Scientist: The site has a phenylalanine on one of its loops, with the binder gathered around it. It belongs to an MmcQ/YjbR family DNA-binding protein from Listeria, and the binder is an antibody Fv, numbered sequentially along each chain.

Target: MNYEQTLQEKVALCLTLQGAKETFPFDNKMHALTIGGKIFALIHMYHGDLFVSVKCQPEKIDQLRDEYQSIIPGYHLNKKHWITLVINEKYDVEPKIEMALIQNSYQLIFDKLPKKAQYTVKFSTND

Starting design: VH: EVQLVESGGGLIQPGGSLRLSCAASGLPVSDLALHWVRQAPGKGLEWVSVLYSSGSTEYADSVKGRFTISRNNSKNTLYLQMNSLRAEDTAIYYCARLRLDGFSSWGQGTLVTVSS VL: DIQMTQSPSSVSASVGDRVTITCRASQGIDSYVAWYQQKPGKAPQLLIYATDYQVSGVPPRFSGSGSGTDFTLTITSLQPEDFASYYCQQADDYSVVTFGGGTKVEIK

Structure prediction before any mutation:
């Protein structure tokens, strides 16, 4: 697995979502994907693995972690609201499920944006 | 580990200008999100400004138009140019690095005193 | 305009006491808070991040909790070296940072 290329593919995937922007609010190795200034995905390398952290409904987290070995509590994030997808040679999350988790995070963040910010996101370009 | 050392503080009259420096070691400043945070004598912490690795900046309303944050990558140094200084700008100025787990690295601060 | 209201502004306590410091955001937002200790003449030091994670090397007597708008820092057995000021910090929007007003802990 080419981890640098895979990282760029996950960033690109997140950027297909309406109004998504790539930012670096920490160091430049921590890719923060945002809408309305709020992070919906964090993408970075950790000890040779690719980490993709997304927000999730608290009531779904235990089920997801039971079903997928590659899903852990959010790395350095509130474990009640965040999960981390650990991408390596043993990654067990299907692409359709992975995309659904990313889209779910986007929607959770979008739904809590102020109405003006929601409007701005709907009409922004993903350039 | 990143280490931060501020310098350039001193006594200045109202309306004057001063440039603070924050020398970094351990990582390139161009890779970091670096902040200025100040603390007036006997008061709490007040956020002042940020320079992101991208080069983007943000400022507290109290300093917009008067302060400019910048860096010199070859010297691995962050700067705060302070113009039109006022008495209420009197404070210890800290340089701090923001990580996902918060402000984990701080300098020891440099004192700016603005008085006639 | 988001305010972080920290209370109490000061507390006097004896060694061994339990001390609780609270921080409240002015609006119902998804906030994650960090807590800092500052000793006289020194820079702040990070104690707790993401509401309840201890920084490595922080004594176990320091703990954080909370959600929504209400967050707490608890010291379960106050020690002489805990004489300091404590600050909360909201990190919900990393582009603009807001600190609480601070709590001075005095040990008698």
């Amino acid at each position: 697995m080419n981890y640098e290329q895979t990282l760029q593919e996950k960033v690109a995937l997140c950027l297909t979502l309406q109004g998504a922007k790539e930012t670096f609010p920490f160091d430049n190795k921590m890719h923060a994907l945002t809408i309305g200034g709020k992070i919906f995905a964090l993408i970075h390398m950790y000890h040779g693995d690719l980490f993709v952290s997304v927000k999730c409904q608290p009531e779904k987290i235990d089920q997801l972690r039971d079903e997928y070995q590659s899903i852990i509590p959010g790395y350095h994030l509130n474990k009640k609201h965040w999960i981390t997808l650990v991408i390596n040679e043993k990654y067990d999350v299907e692409p359709k499920i992975e995309m659904a988790l990313i889209q779910n995070s986007y929607q959770l963040i979008f739904d809590k944006l102020p109405k003006k910010a929601q409007y701005t996101v709907k009409f922004s370009t993903n350039d | 580990e990143v280490q931060l050392v501020e310098s350039g503080g001193g006594l200045i009259q109202p309306g004057g200008s001063l440039r603070l420096s924050c020398a970094a070691s351990g990582l390139p400043v161009s890779d970091l999100a670096l902040h200025w945070v100040r603390q007036a004598p006997g008061k709490g912490l007040e956020w002042v400004s940020v320079l992101y690795s991208s080069g983007s900046t943000e400022y507290a309303d109290s300093v917009k138009g008067r302060f400019t944050i910048s860096r010199n990558n070859s010297k691995n140094t962050l700067y705060l140019q302070m113009n039109s200084l006022r008495a209420e700008d009197t404070a210890i100025y800290y340089c701090a690095r923001l990580r996902l787990d918060g402000f984990s690295s701080w300098g020891q601060g440099t004192l700016v005193t603005v008085s006639s | 305009d988001i305010q972080m209201t920290q209370s109490p502004s000061s507390v006097s306590a004896s060694v061994g006491d339990r001390v609780t410091i609270t921080c409240r955001a002015s609006q119902g937002i998804d906030s994650y808070v960090a807590w800092y200790q500052q000793k006289p003449g020194k820079a702040p030091q990070l104690l707790i991040y993401a509401t309840d994670y201890q920084v490595s090397g922080v004594p176990p007597r320091f703990s954080g909790s909370g959600s929504g708008t209400d967050f707490t820092l608890t010291i379960t057995s106050l020690q002489p070296e805990d004489f300091a000021s404590y600050y909360c910090q909201q990190a919900d929007d990393y582009s603009v940072v807001t600190f609480g007003g601070g709590t001075k802990v005095e040990i008698k």

How does that phenylalanine fit in?

Colleague: It is target F26, touched by VH A33, L98 and L100 and VL Y94. Elsewhere, VL aspartates pair with target K38, K55 and K112. All structures and binding effects here are computed, not measured. Each variant is compared with the template, the best design so far.

Scientist: What do VH L98→G and L100→Y do in CDR-H3?

Colleague: They are predicted to destabilize the complex greatly, leaving no reliable pose. Both leucines rest on target F26, and L100 also reaches M30, L42, H76 and L77. Glycine removes a greasy side chain while tyrosine adds bulk and a hydroxyl; either could spoil that packing.

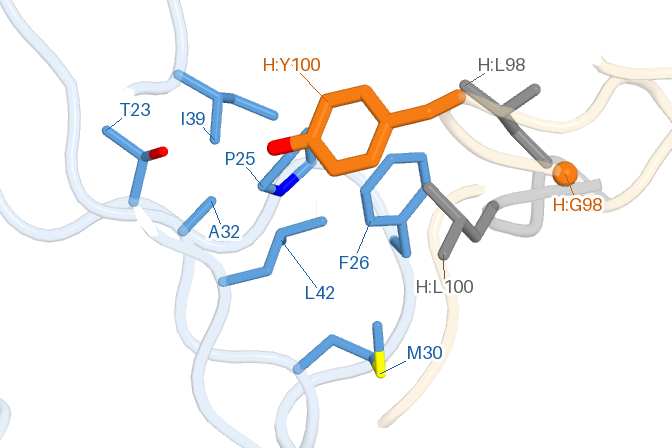
VH L98→G and L100→Y on the template's pose near target F26, M30 and L42, with old side chains gray, new ones orange and target residues blue. These views use one predicted model apiece and draw its polar contacts as dashes; some don't hold up in repeat predictions, and the text doesn't count them.

Scientist: And VH Y52→H and L98→F with VL Y49→T?

Colleague: A large predicted loss, with the docking uncertain. In the template, VH Y52 lies against target P25, and VL Y49 hydrogen-bonds to H76. Threonine may be too short to replace it, or phenylalanine may crowd target F26.

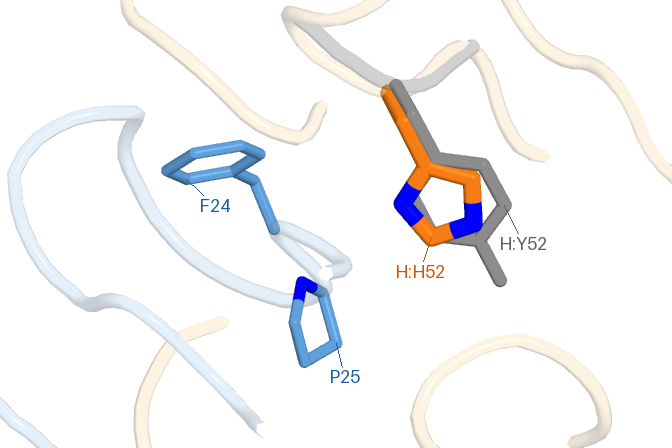
VH Y52→H on the template's pose, beside target F24 and P25.

Scientist: What about VL Y53→K and Y94→F?

Colleague: The pair is predicted to be neutral, so the template stays. VL F94 still touches target F26 and I39, suggesting the hydroxyl is dispensable. VL K53 gives up a hydrogen bond to the target L77 backbone and sits near the like-charged K79. New packing, including VH L100 on target Y75, may offset this and other lost polar contacts.

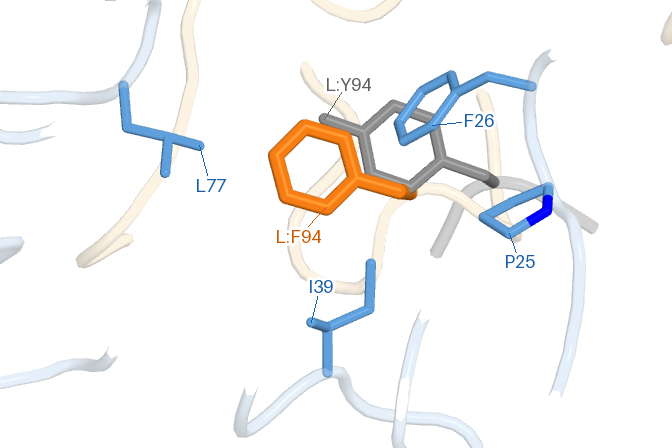
VL Y94→F near target P25, F26 and I39.

Scientist: How does VH S53→I fare with VL Y49→M?

Colleague: The modelled interaction gets much weaker, and no pose is dependable. VH S53, in CDR-H2, only grazes target F24 and N28, where branched isoleucine may not fit. Methionine also lacks the ring and hydroxyl that VL Y49 offers target H76.

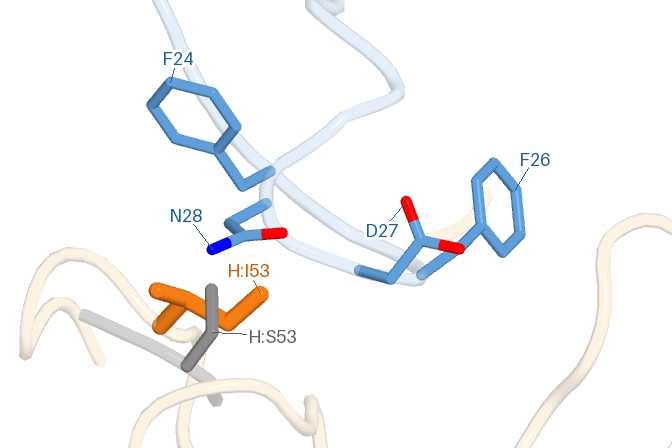
VH S53→I beside target F24, F26 and N28.

Scientist: Take VH A33→L and R99→V with VL Y32→H.

Colleague: They are predicted to be strongly deleterious, with no clear placement. VH A33, in CDR-H1, sits against target F26, perhaps leaving no room for leucine. VH R99 and VL Y32 merely brush target F26 and W82, respectively, but could support their own loops.

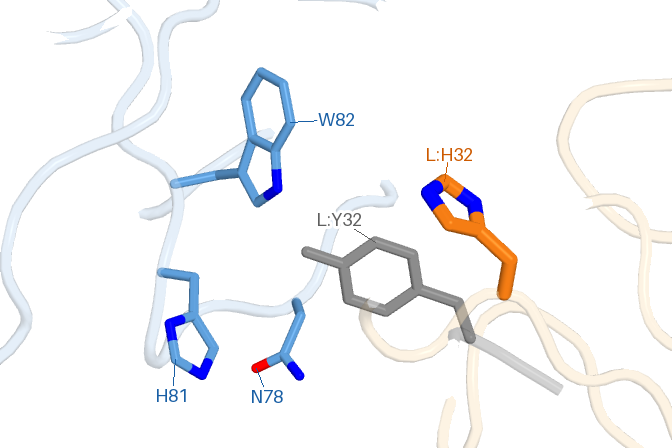
VL Y32→H on the template's pose, near target N78, H81 and W82.

Scientist: What of VH D101→Y with VL Y53→F and D92→W?

Colleague: A severe predicted loss, and the pose is unresolved. Tryptophan cannot keep VL D92's salt bridge to target K38, nor phenylalanine VL Y53's hydrogen bond to L77. VH D101 hardly meets target H76, so its part is unclear.

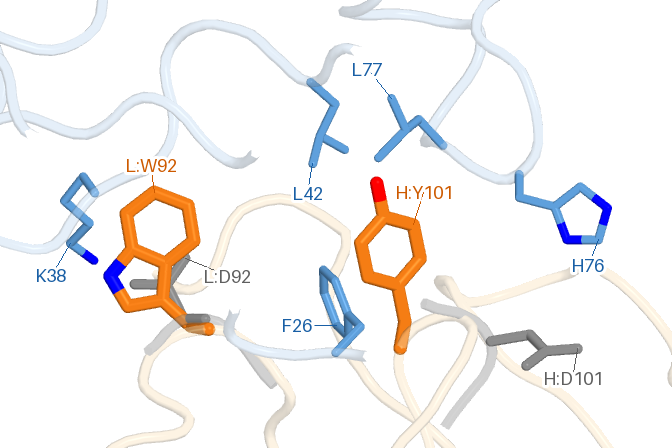
VH D101→Y and VL D92→W on the template's pose, near target K38 and H76.

Scientist: And VH D31→N with Y52→D?

Colleague: These are predicted to stabilize the complex, and they enter the template. VH N31 keeps the aspartate's hydrogen bonds to target N28. VH D52 touches target F24 rather than P25, and neighboring VH S53 now hydrogen-bonds to the backbone of F26 and N28. The smaller residue may let CDR-H2 settle closer, though neither mutation is isolated. Meanwhile, VL Y49 loses its hydrogen bond to target H76.

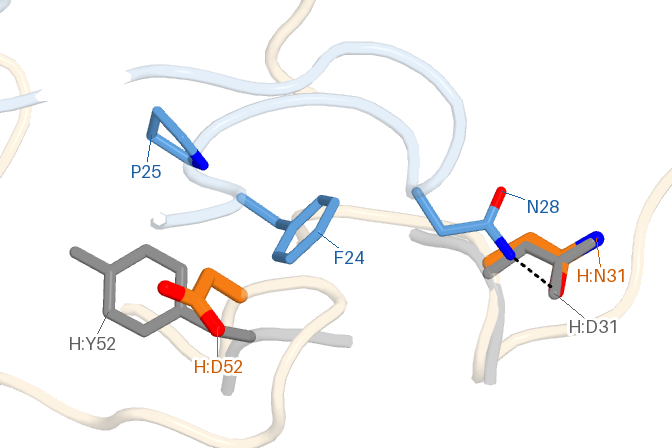
VH D31→N and Y52→D with target F24, P25 and N28.

Scientist: What follows from VL S31→T, Y49→F and T51→I?

Colleague: The modelled interaction gets stronger, and all three are carried forward. In CDR-L1, VL S31 only skimmed the target, whereas T31 makes a backbone-to-backbone hydrogen bond with N78. In CDR-L2, VL I51 packs against that same asparagine, where threonine had no lasting contact. Framework residue VL F49 stays on target H76, shedding a hydroxyl that no longer bonded to it. Any of these could contribute.

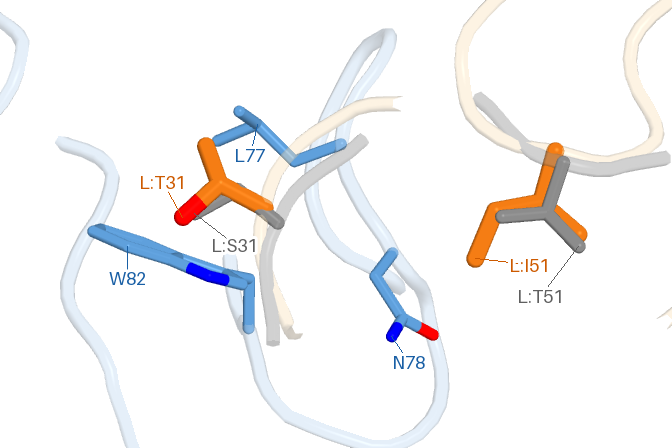
VL S31→T and T51→I near target L77, N78 and W82.

Scientist: Suppose VL Y53→K comes with D93→G.

Colleague: That is a predicted loss. VL Y53 now hydrogen-bonds to the target G74 backbone and lies against H76 and K79; lysine keeps only H76. Position 93 stays marginal to the interface, though glycine may loosen CDR-L3. Since the earlier variant with this lysine was neutral, any cost seems to depend on context.

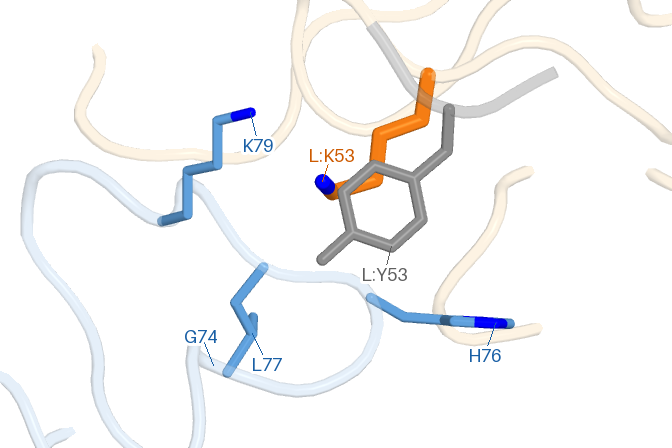
VL Y53→K among target G74, H76 and K79.

Scientist: How about VH N31→D and L100→F?

Colleague: The combination is predicted to be deleterious. VH D31 keeps the bonds to target N28, and F100 retains leucine's partners and adds L77, while VL Y53 slips off target K79. The contacts explain little, though the ring might strain the fit.

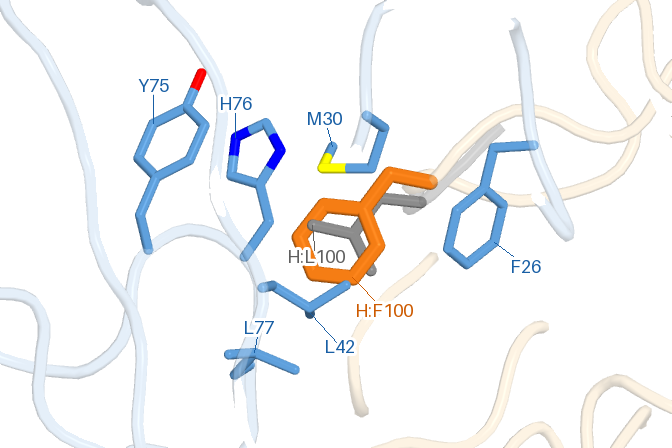
VH L100→F among target F26, M30, L42 and H76.

Scientist: And VH L32→N with R99→H?

Colleague: The modelled interaction weakens sharply, without a trustworthy pose. Both original residues are only loosely near target F26 and D27, so direct contacts don't account for it. They may shape CDR-H1 and CDR-H3.

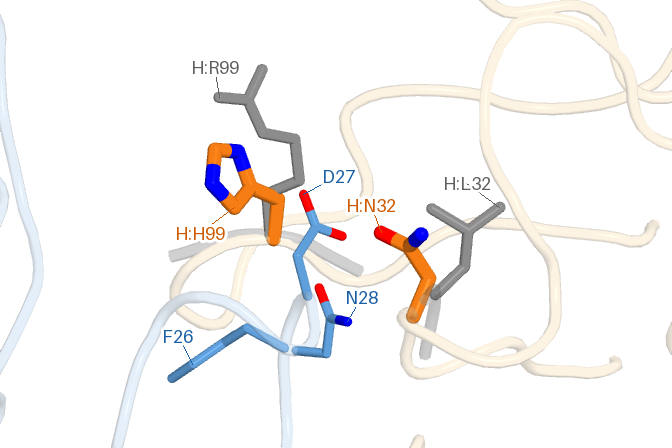
VH L32→N and R99→H on the template's pose, near target F26 and D27.

Scientist: What do VH A33→L and D52→V do alongside VL F49→Y?

Colleague: They are predicted to destabilize the complex badly, leaving its arrangement uncertain. Leucine may again crowd target F26, valine replaces a polar group beside F24, and tyrosine restores a hydroxyl by H76.

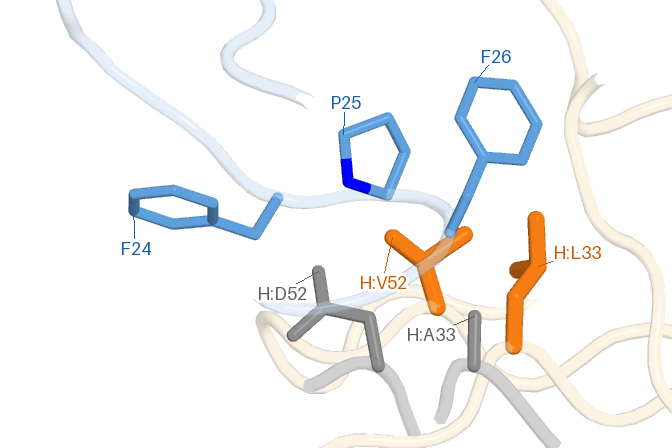
VH A33→L and D52→V near target F24, P25 and F26.

Scientist: And VH D52→S with VL F49→Y?

Colleague: The modelled interaction gets weaker. Serine scarcely reaches target F24, and tyrosine rests on H76 without a hydrogen bond. Small size alone may not suffice at VH 52, although the tyrosine could be responsible.

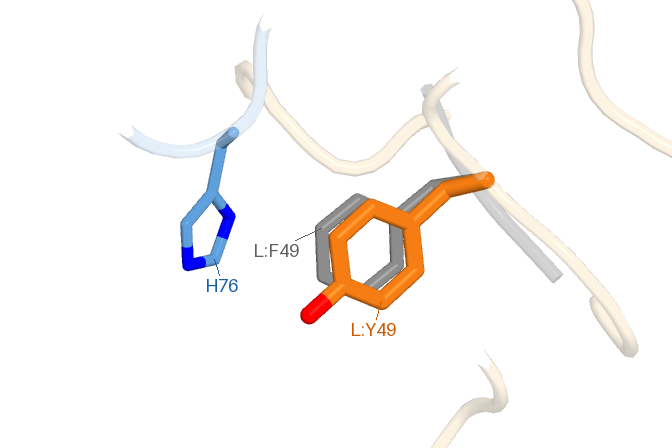
VL F49→Y beside target H76.

Scientist: Consider VH A33→Q with VL D30→E and D92→L.

Colleague: A large predicted loss, with no credible pose. VL D30 forms salt bridges with target K55 and K112 and backbone hydrogen bonds with N78 and W82; glutamate keeps the charge but may overreach. Leucine cannot pair with target K38, and glutamine adds bulk against F26.

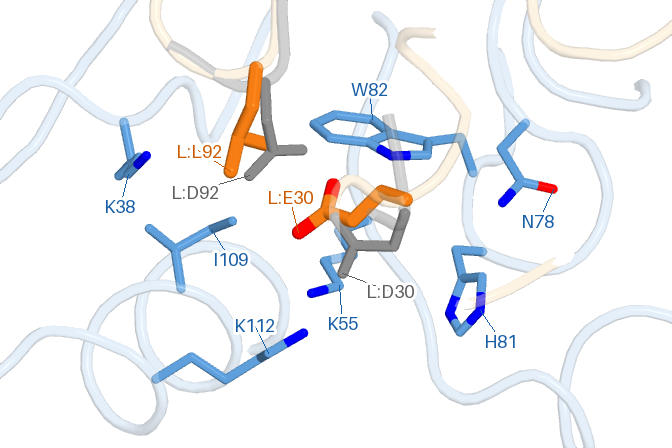
VL D30→E and D92→L on the template's pose, near target K38, K55 and K112.

Scientist: What about VH N31→D with VL T31→V and F49→Y?

Colleague: They are predicted to destabilize the complex. Contacts with target N28 and H76 persist, but VL V31 loses the hydrogen bond to N78. That bond uses the backbone, so threonine's hydroxyl may help indirectly by positioning the loop.

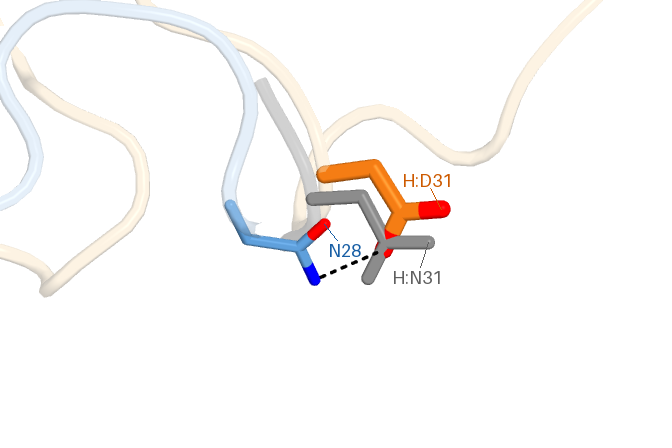
VH N31→D beside target N28.

Scientist: Which design comes out best?

Colleague: The template carrying VH D31→N and Y52→D with VL S31→T, Y49→F and T51→I. It shows a large predicted gain over the start, with a confidently modelled interface.

Final design: VH: EVQLVESGGGLIQPGGSLRLSCAASGLPVSNLALHWVRQAPGKGLEWVSVLDSSGSTEYADSVKGRFTISRNNSKNTLYLQMNSLRAEDTAIYYCARLRLDGFSSWGQGTLVTVSS VL: DIQMTQSPSSVSASVGDRVTITCRASQGIDTYVAWYQQKPGKAPQLLIFAIDYQVSGVPPRFSGSGSGTDFTLTITSLQPEDFASYYCQQADDYSVVTFGGGTKVEIK

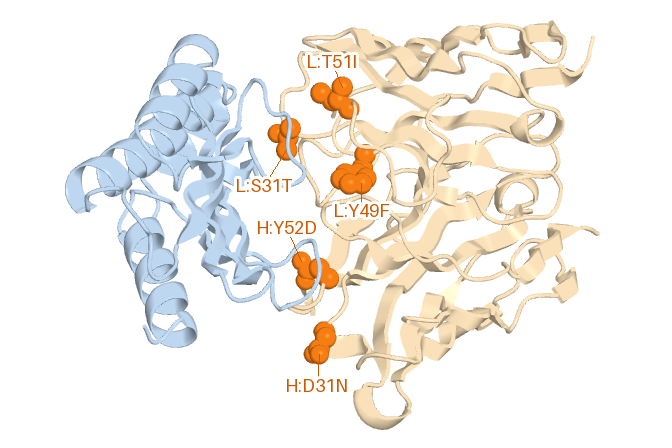
The whole final complex, with the target pale blue, the binder pale orange and side chains that differ from the start as orange spheres.

Scientist: So what does this target want from a binder?

Colleague: The predictions favor compact hydrophobic side chains around target F26: VH A33, L98 and L100, with an aromatic ring at VL 94. Polar VH N31, D52 and S53 suit the target loop from F24 to N28. Charges are matched, with VH R97 facing target D27, VL D30 facing K55 and K112, and VL D92 facing K38. VL F49 and Y53 cover target H76, while VL T31 and I51 engage N78.

The predictions argue against enlarging VH 33 or 100, losing the charge at VL 92, or replacing VH R99 despite its slight contact. Because mutations always come in groups, these preferences for single positions remain inferences.